Student: The target is a sensory transduction regulator from Deinococcus, or possibly one domain of it: MTEQKAVKVARPRSRTAVVKEAVSPMIALRTMLEAHGFSVQDDPEVGLSFMFEGGQYYLPLQSGDQEFYHLLFPNFWALDSDEEYGRALFACDAVNREAKLVKVHTAKSDVWAGVEALHASPEAFIAQLPRYLVLVQEAVRAFREVMLAALEEIEVAAGVS

The starting minibinder is: GNYTWQEIVKRTVDILREWAASGSPAEAEVPVEQFREFVRSFTDEEFEQLLSDGSIMSILPRPFKQVLREEVERRA

In silico complex, binder last:
Amino acid sequence: MTEQKAVKVARPRSRTAVVKEAVSPMIALRTMLEAHGFSVQDDPEVGLSFMFEGGQYYLPLQSGDQEFYHLLFPNFWALDSDEEYGRALFACDAVNREAKLVKVHTAKSDVWAGVEALHASPEAFIAQLPRYLVLVQEAVRAFREVMLAALEEIEVAAGVS
Amino acid sequence: GNYTWQEIVKRTVDILREWAASGSPAEAEVPVEQFREFVRSFTDEEFEQLLSDGSIMSILPRPFKQVLREEVERRA
């Protein structure tokens, strides 16, 4: 009596697609976004994009780390001068000191906000996505408030009370 | 001209404050359209004065900058 056959490898069941595979993470993300009611655009060179409450958000192509996820809200404040750039750097720092999980930073001639997070799976990321969207919106609002805090000094300089 | 510089600054700042206080992108469209109508009423000299002021230009959100770009094109 031999016992070397005690180890059994589970066979894929012909009635299930459990072994079906090779679904790319971006296809999984798109499918789940659509299941949550988002209208998603897929650009093979950039990643996924969708609209949320009047803003266009991106999930960029993954960089090879399958646990890394990135929600991006790009180009929400154009930078046209050195003075504006300096104000934006100050505003980014002011927001980043207090924002949870969100980075706000300059990129070329604009300002970007994003959440970068580790998740074990696309499903785990999507479960947190509504919270990430709110955090990005809050950081963008805070950035705008810092930028517009200068309105009083502008009025004083122009002779408006 | 149609306005003093103080009037241009005050109205622009008031519109920006309304924009900042809006609760949604749809509500934010109202002050952007108010700004478009206001700037459309400037003389060419008043329009050039606004564009040349570095302080105001350094704090304009993108929708307001877009209004100004469109107005430059319309006046050309």

Tutor: Every structure and binding outcome here comes from prediction rather than measurement.

Student: What does Q6M do? The binder's Q6, in helix 1, hydrogen bonds to the backbone of target A158 and rests against V160.

Tutor: The predicted effect is negative. M6 lies against target G159 and V160, but its side chain cannot make the hydrogen bond, which probably explains the loss.

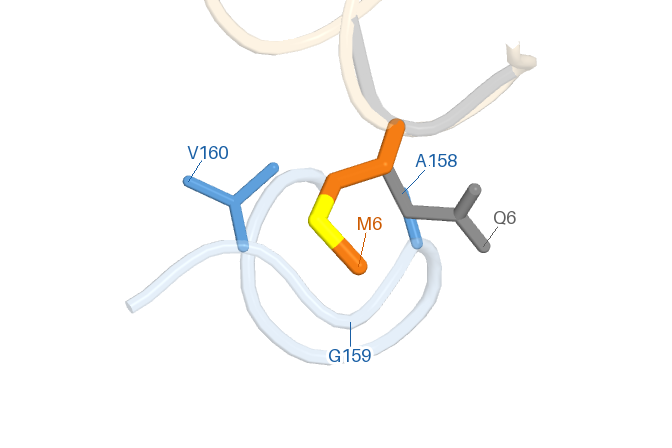
Q6M beside target A158, G159 and V160, with the old side chain in gray, the new one in orange and target residues in blue. Here and below, any dashes link polar atoms that lie close in one sampled model; only those that persist from model to model count as bonds in the text.

Student: And P25H? This helix 2 proline sits against E53 and G54 in a target loop.

Tutor: Predicted affinity decreases. H25 finds no stable partner, and binder S58 loses target E83, E84 and R87. The compact proline ring may fit this loop better.

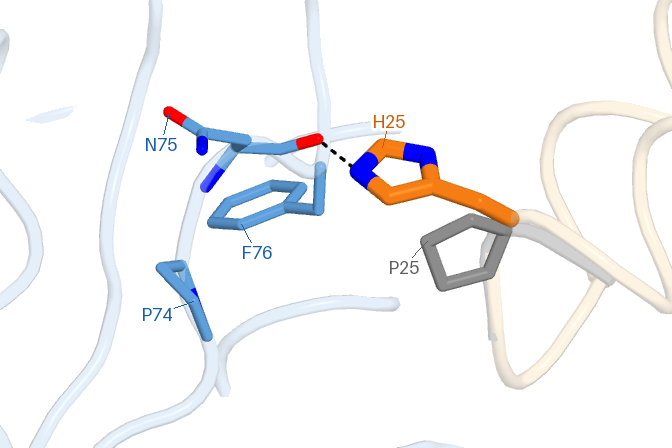
P25H, with the old binder overlaid on the new pose, and target P74, N75 and F76.

Student: R62, in helix 5, touches target A78, hydrogen bonds to the N75 backbone and forms a salt bridge with D110. What about R62H?

Tutor: This design is predicted to bind more tightly and becomes the parent sequence. H62 keeps only the A78 contact, but binder W19 gains target W77 and a backbone hydrogen bond to R144, while binder S24 reaches E53. The shorter side chain may let the binder settle differently, outweighing the lost salt bridge.

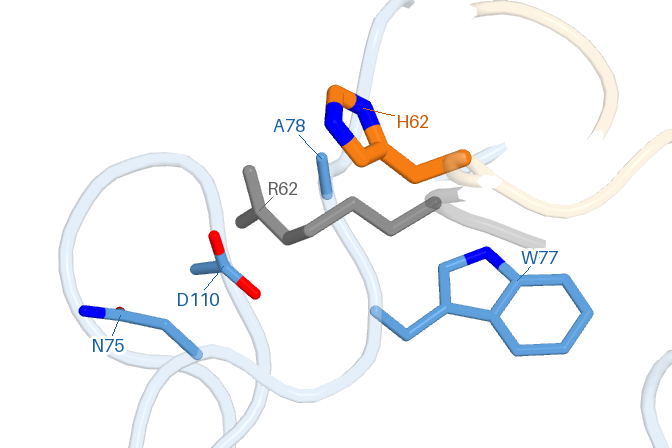
R62H with target N75, W77, A78 and D110.

Student: Next is V13N/G23D. V13, in helix 1, lies against target L151 and E155, while the loop residue G23 grazes Q137 and R141.

Tutor: The pair is expected to hurt. N13 hydrogen bonds to target E155 and the L151 backbone, but binder W19 loses its hold on R144 and L148. D23 sits loosely near target E53, so charge repulsion could contribute.

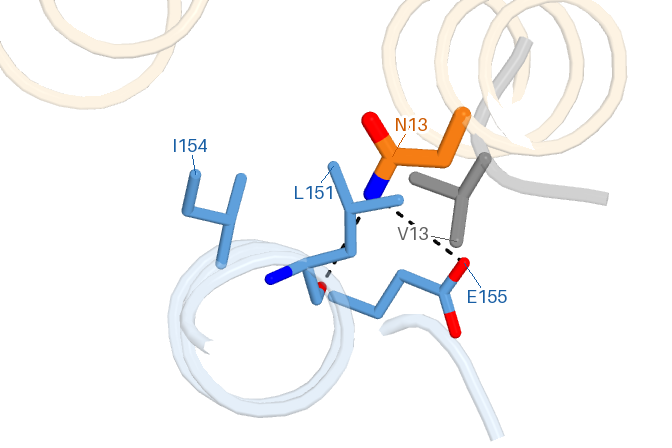
V13N with target L151, I154 and E155.

Student: How about V13M/W19D? Besides that valine, it replaces a helix 1 tryptophan that touches target W77, R144 and L148.

Tutor: Predicted affinity drops sharply, and no reliable pose emerges. Exchanging a large aromatic for a small charged group plausibly undermines the packing, though M13 may share the blame.

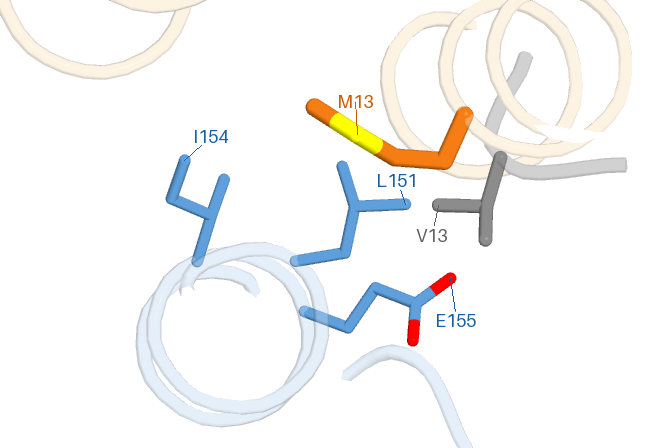
V13M with target L151, I154 and E155.

Student: What of V13A/G23T, again changing the valine on target L151 and E155 and the glycine near Q137 and R141?

Tutor: It is predicted to bind more weakly. Both new residues keep the same neighbors, but binder Q6 loses its hydrogen bond to target A158. That loss, or threonine's lower flexibility in the loop, might be responsible.

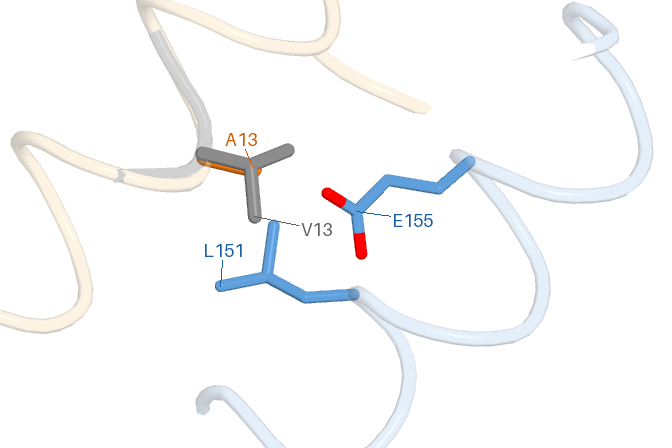
V13A with target L151 and E155.

Student: In P61Y/K65R, the loop proline touches target W77, and the helix 5 lysine forms salt bridges with D80 and E84. What happens?

Tutor: The predicted effect is strongly negative. R65 keeps both bridges, and Y61 adds target E84, R87, M147 and L148, so the contacts alone don't explain it. Perhaps the loop needs proline's rigidity.

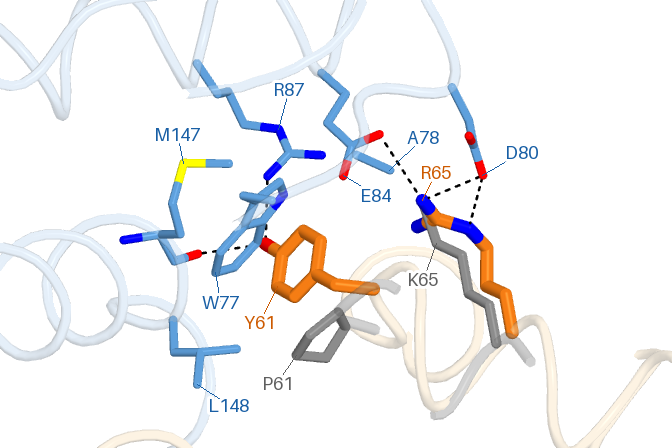
P61Y/K65R with target W77, A78, D80, E84, R87, M147 and L148.

Student: And K10R/S22A? K10, in helix 1, rests on target V160, and the loop residue S22 brushes R141 and R144.

Tutor: Predicted affinity is essentially unchanged, so the parent sequence stays. R10 still meets V160, and the backbone of A22 hydrogen bonds to target R144. Small losses elsewhere may offset that bond.

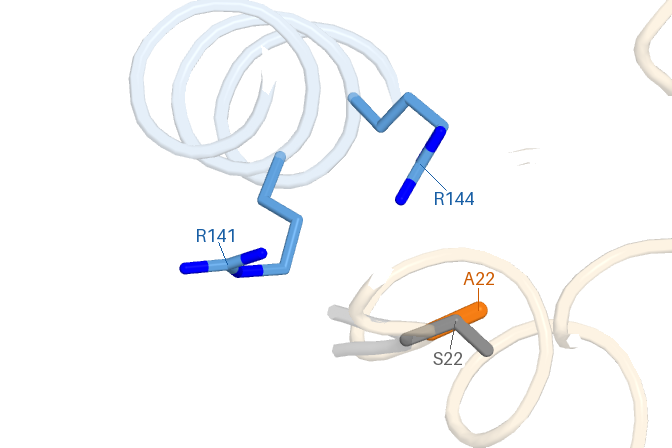
S22A with target R141 and R144.

Student: What about V13A/W19F? V13 touches target L151 and E155, and W19 touches W77, R144 and L148, with a backbone hydrogen bond to R144.

Tutor: Predicted affinity increases, and both mutations enter the parent sequence. A13 touches only E155, and F19 keeps just its R144 contacts. Binder A20 now reaches target E145, and the backbone of binder S22 bonds to R144. Smaller side chains may let the end of helix 1 sit closer, although neither mutation can be credited alone.

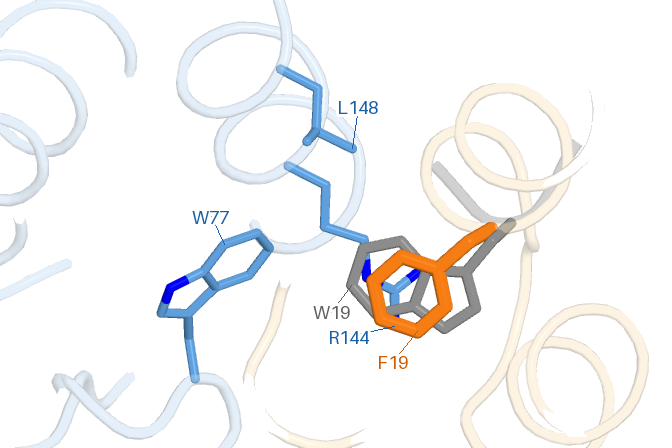
W19F with target W77, R144 and L148.

Student: Now P25A/H62R. P25 lies on target G54, G55 and F73, while H62 touches A78 and hydrogen bonds to D80.

Tutor: This design is predicted to bind far more weakly. A25 makes a backbone hydrogen bond with target E53 but gives up G55 and F73. R62 regains N75 and D110, yet binder A20 and S22 lose their new contacts. This fits the earlier preferences for P25 and H62, without separating them.

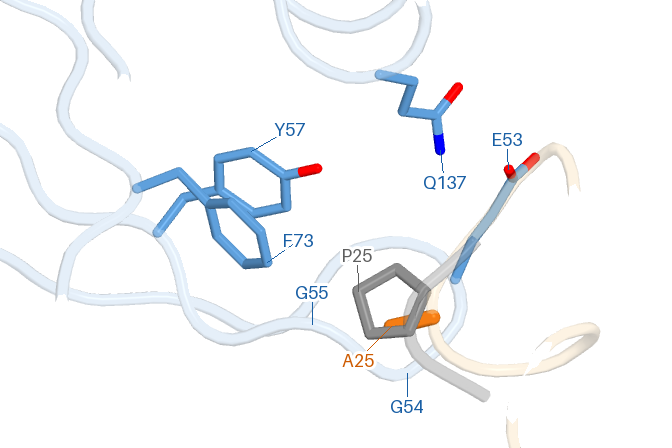
P25A with target E53, G54, G55, Y57, F73 and Q137.

Student: How does A13F/S22Y fare? A13 touches target E155, and S22 bonds to R144 through its backbone.

Tutor: The predicted effect is negative. F13 spreads over target L151, I154 and E155, and Y22 keeps the backbone bond. The contacts reveal no clear cause, though extra bulk could hold helix 1 away.

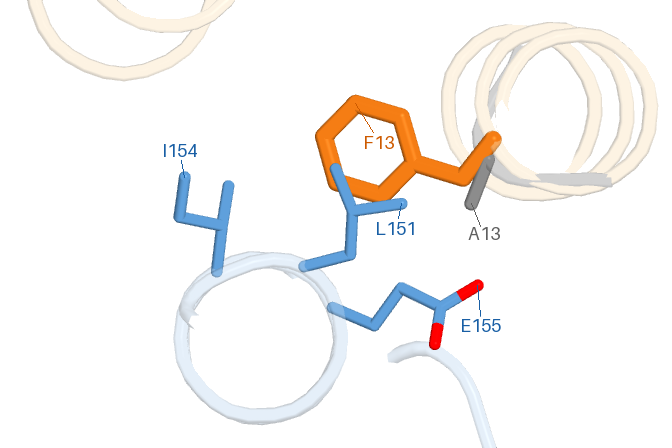
A13F with target L151, I154 and E155.

Student: V9K/L16V changes two helix 1 residues, with V9 on target E155, A158 and V160, and L16 on L151. What follows?

Tutor: A large fall in predicted affinity. V16 touches L148 and L151, but K9 only skims A158, and binder R17, A20 and S55 each lose a contact. Lysine probably suits valine's largely nonpolar site poorly.

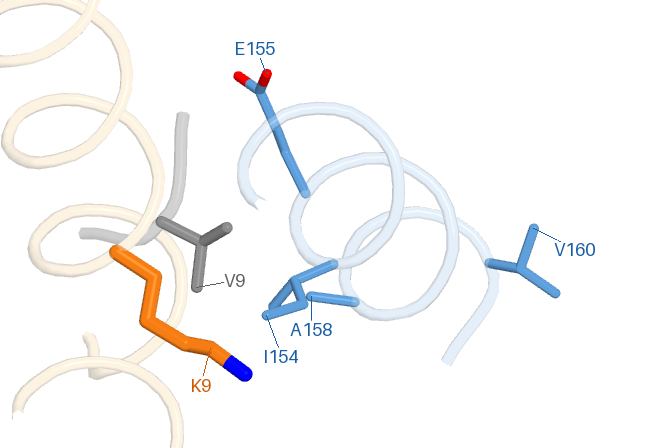
V9K with target I154, E155, A158 and V160.

Student: And F19I/R69Y? F19 rests on target R144 and bonds to it through the backbone, while R69, in helix 5, hardly reaches D80.

Tutor: These are expected to hurt considerably. Y69 hydrogen bonds to D80, but I19 nearly loses R144. A flat ring may lie along arginine better than a branched side chain does.

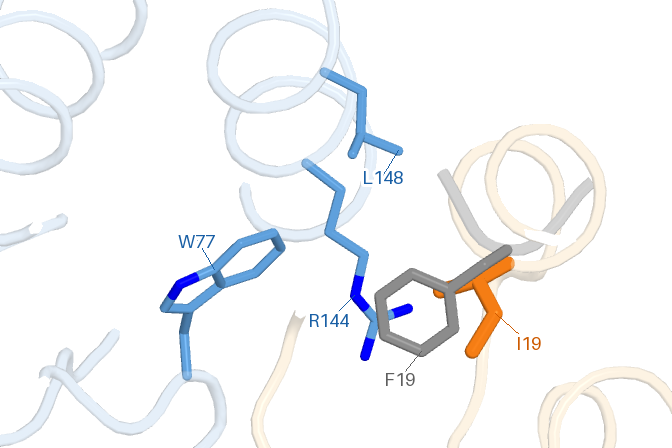
F19I with target W77, R144 and L148.

Student: What about Q6E/F19V, replacing the residues that hydrogen bond to target A158 and R144?

Tutor: Predicted binding is much weaker. E6 touches target G159 and V160, and V19 touches R144, but both hydrogen bonds disappear. Unlike glutamine, a charged glutamate side chain cannot donate a hydrogen bond to a backbone carbonyl, which may be part of the cost.

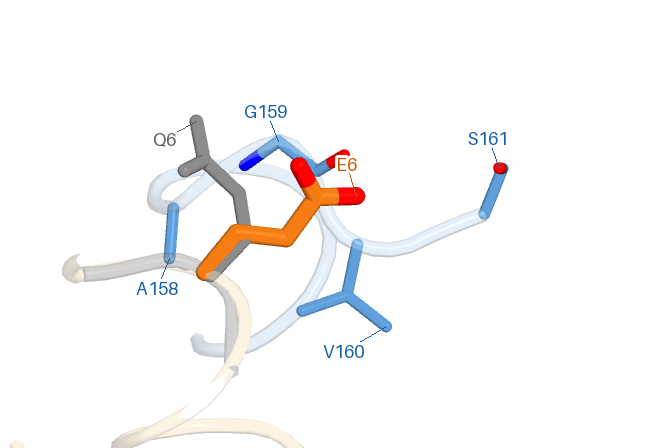
Q6E, with the old binder overlaid on the new pose, and target A158, G159, V160 and S161.

Student: Then F19W/P31A? F19 engages target R144, and P31, in helix 2, has no lasting target contact.

Tutor: Predicted affinity decreases. W19 touches target W77 instead of R144, binder A20 loses E145, and A31 stays out of contact. That suggests phenylalanine fits better, although P31A could affect the binder's own shape.

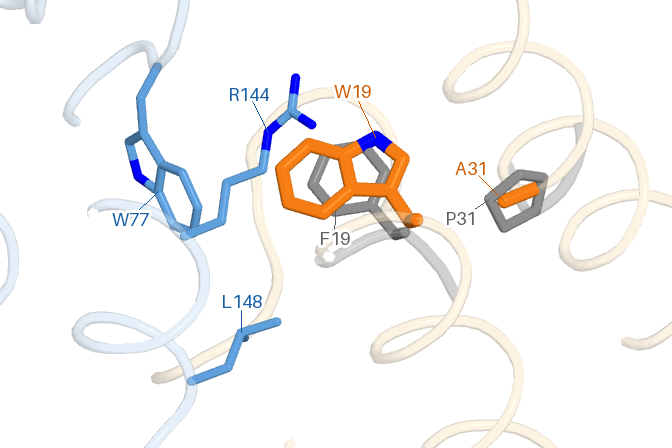
F19W/P31A with target W77, R144 and L148.

Student: In Q6I/A20Y, Q6 bonds to the target's A158 backbone, and A20, in helix 1, lies against R144 and E145. How does that go?

Tutor: The pair is expected to hurt badly. I6 touches target G159 and V160 without the hydrogen bond. Y20 adds target L148, but binder F19 and S22 both lose their backbone bonds to R144, possibly because tyrosine crowds the site.

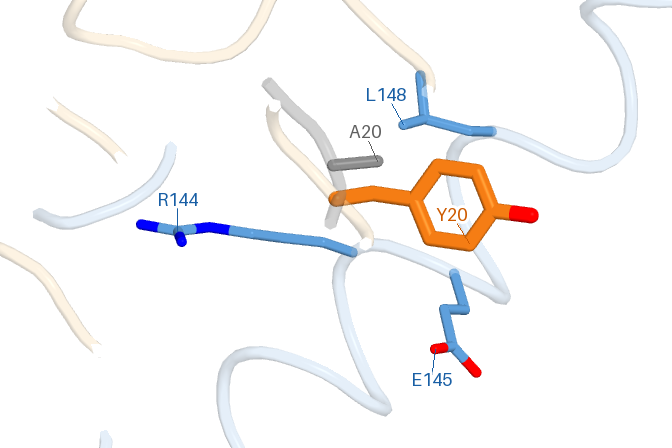
A20Y with target R144, E145 and L148.

Student: What does F19E/A20P do? Both original residues touch target R144, and A20 also meets E145.

Tutor: The predicted effect is heavily negative. The pose shifts, and neither new residue stays in contact with the target. Proline may distort helix 1, and glutamate finds no salt bridge with R144 to replace the ring's packing.

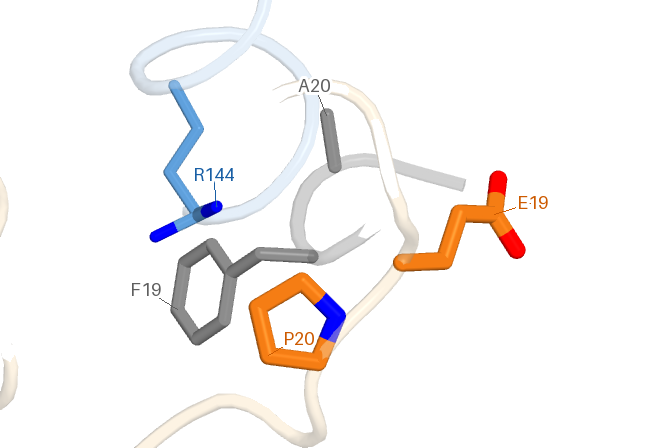
F19E/A20P, with the old binder overlaid on the new pose, and target R144.

Student: And S22A/S58R? The backbone of S22 bonds to target R144, and that of S58, in helix 4, to R87.

Tutor: This design is predicted to bind more tightly and becomes the parent sequence. Both backbone bonds persist, and R58 adds a salt bridge with target E83, despite lying near the positive R87. That bridge is the likely gain, since S22A was part of a neutral pair earlier, but S58R never appears alone.

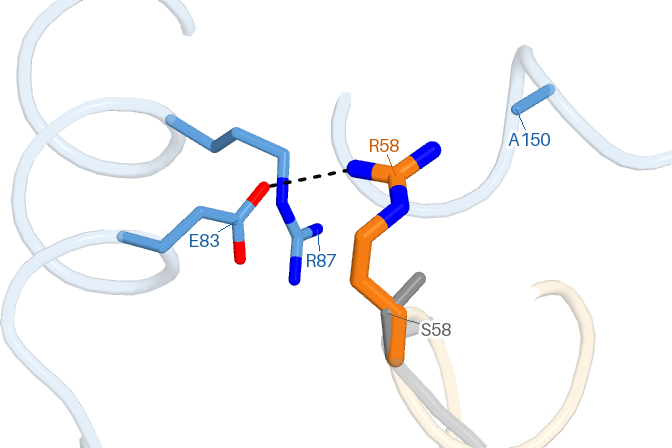
S58R with target E83, R87 and A150.

Student: Which design is best overall?

Tutor: The one carrying V13A/W19F/S22A/S58R/R62H, which has a confidently modelled interface and is predicted to bind far more tightly than the start: GNYTWQEIVKRTADILREFAAAGSPAEAEVPVEQFREFVRSFTDEEFEQLLSDGSIMRILPHPFKQVLREEVERRA

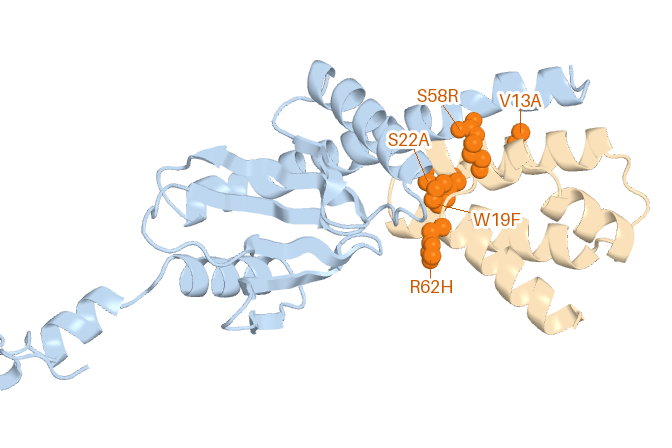
The final complex, with the target in pale blue, the binder in pale orange and side chains that differ from the start as orange spheres.

Student: So what does this target want from a binder?

Tutor: The predictions favor binder helix 1 lying along the target from R144 to V160. It works best with hydrogen-bonding Q6, nonpolar V9 and L16, small A13 and A20, and aromatic F19, while R17 pairs with target E155. The backbones of binder residues 19 and 22 should stay within bonding reach of target R144.

Elsewhere, they favor compact P25 against target G54, G55 and F73, nonpolar I56 and I59 on I154, and P61 beside W77. The target's acidic E83, D80 and E84 suit binder R58 and K65, with histidine preferred to arginine at 62.

Many of these preferences come from paired mutations, so they are tentative. The predictions argue against charge at binder positions 9 and 19, branched side chains at 19, bulk at 13, 20 and 61, proline at 20, and any change that gains a local contact at the cost of the hydrogen bonds to target A158 or R144.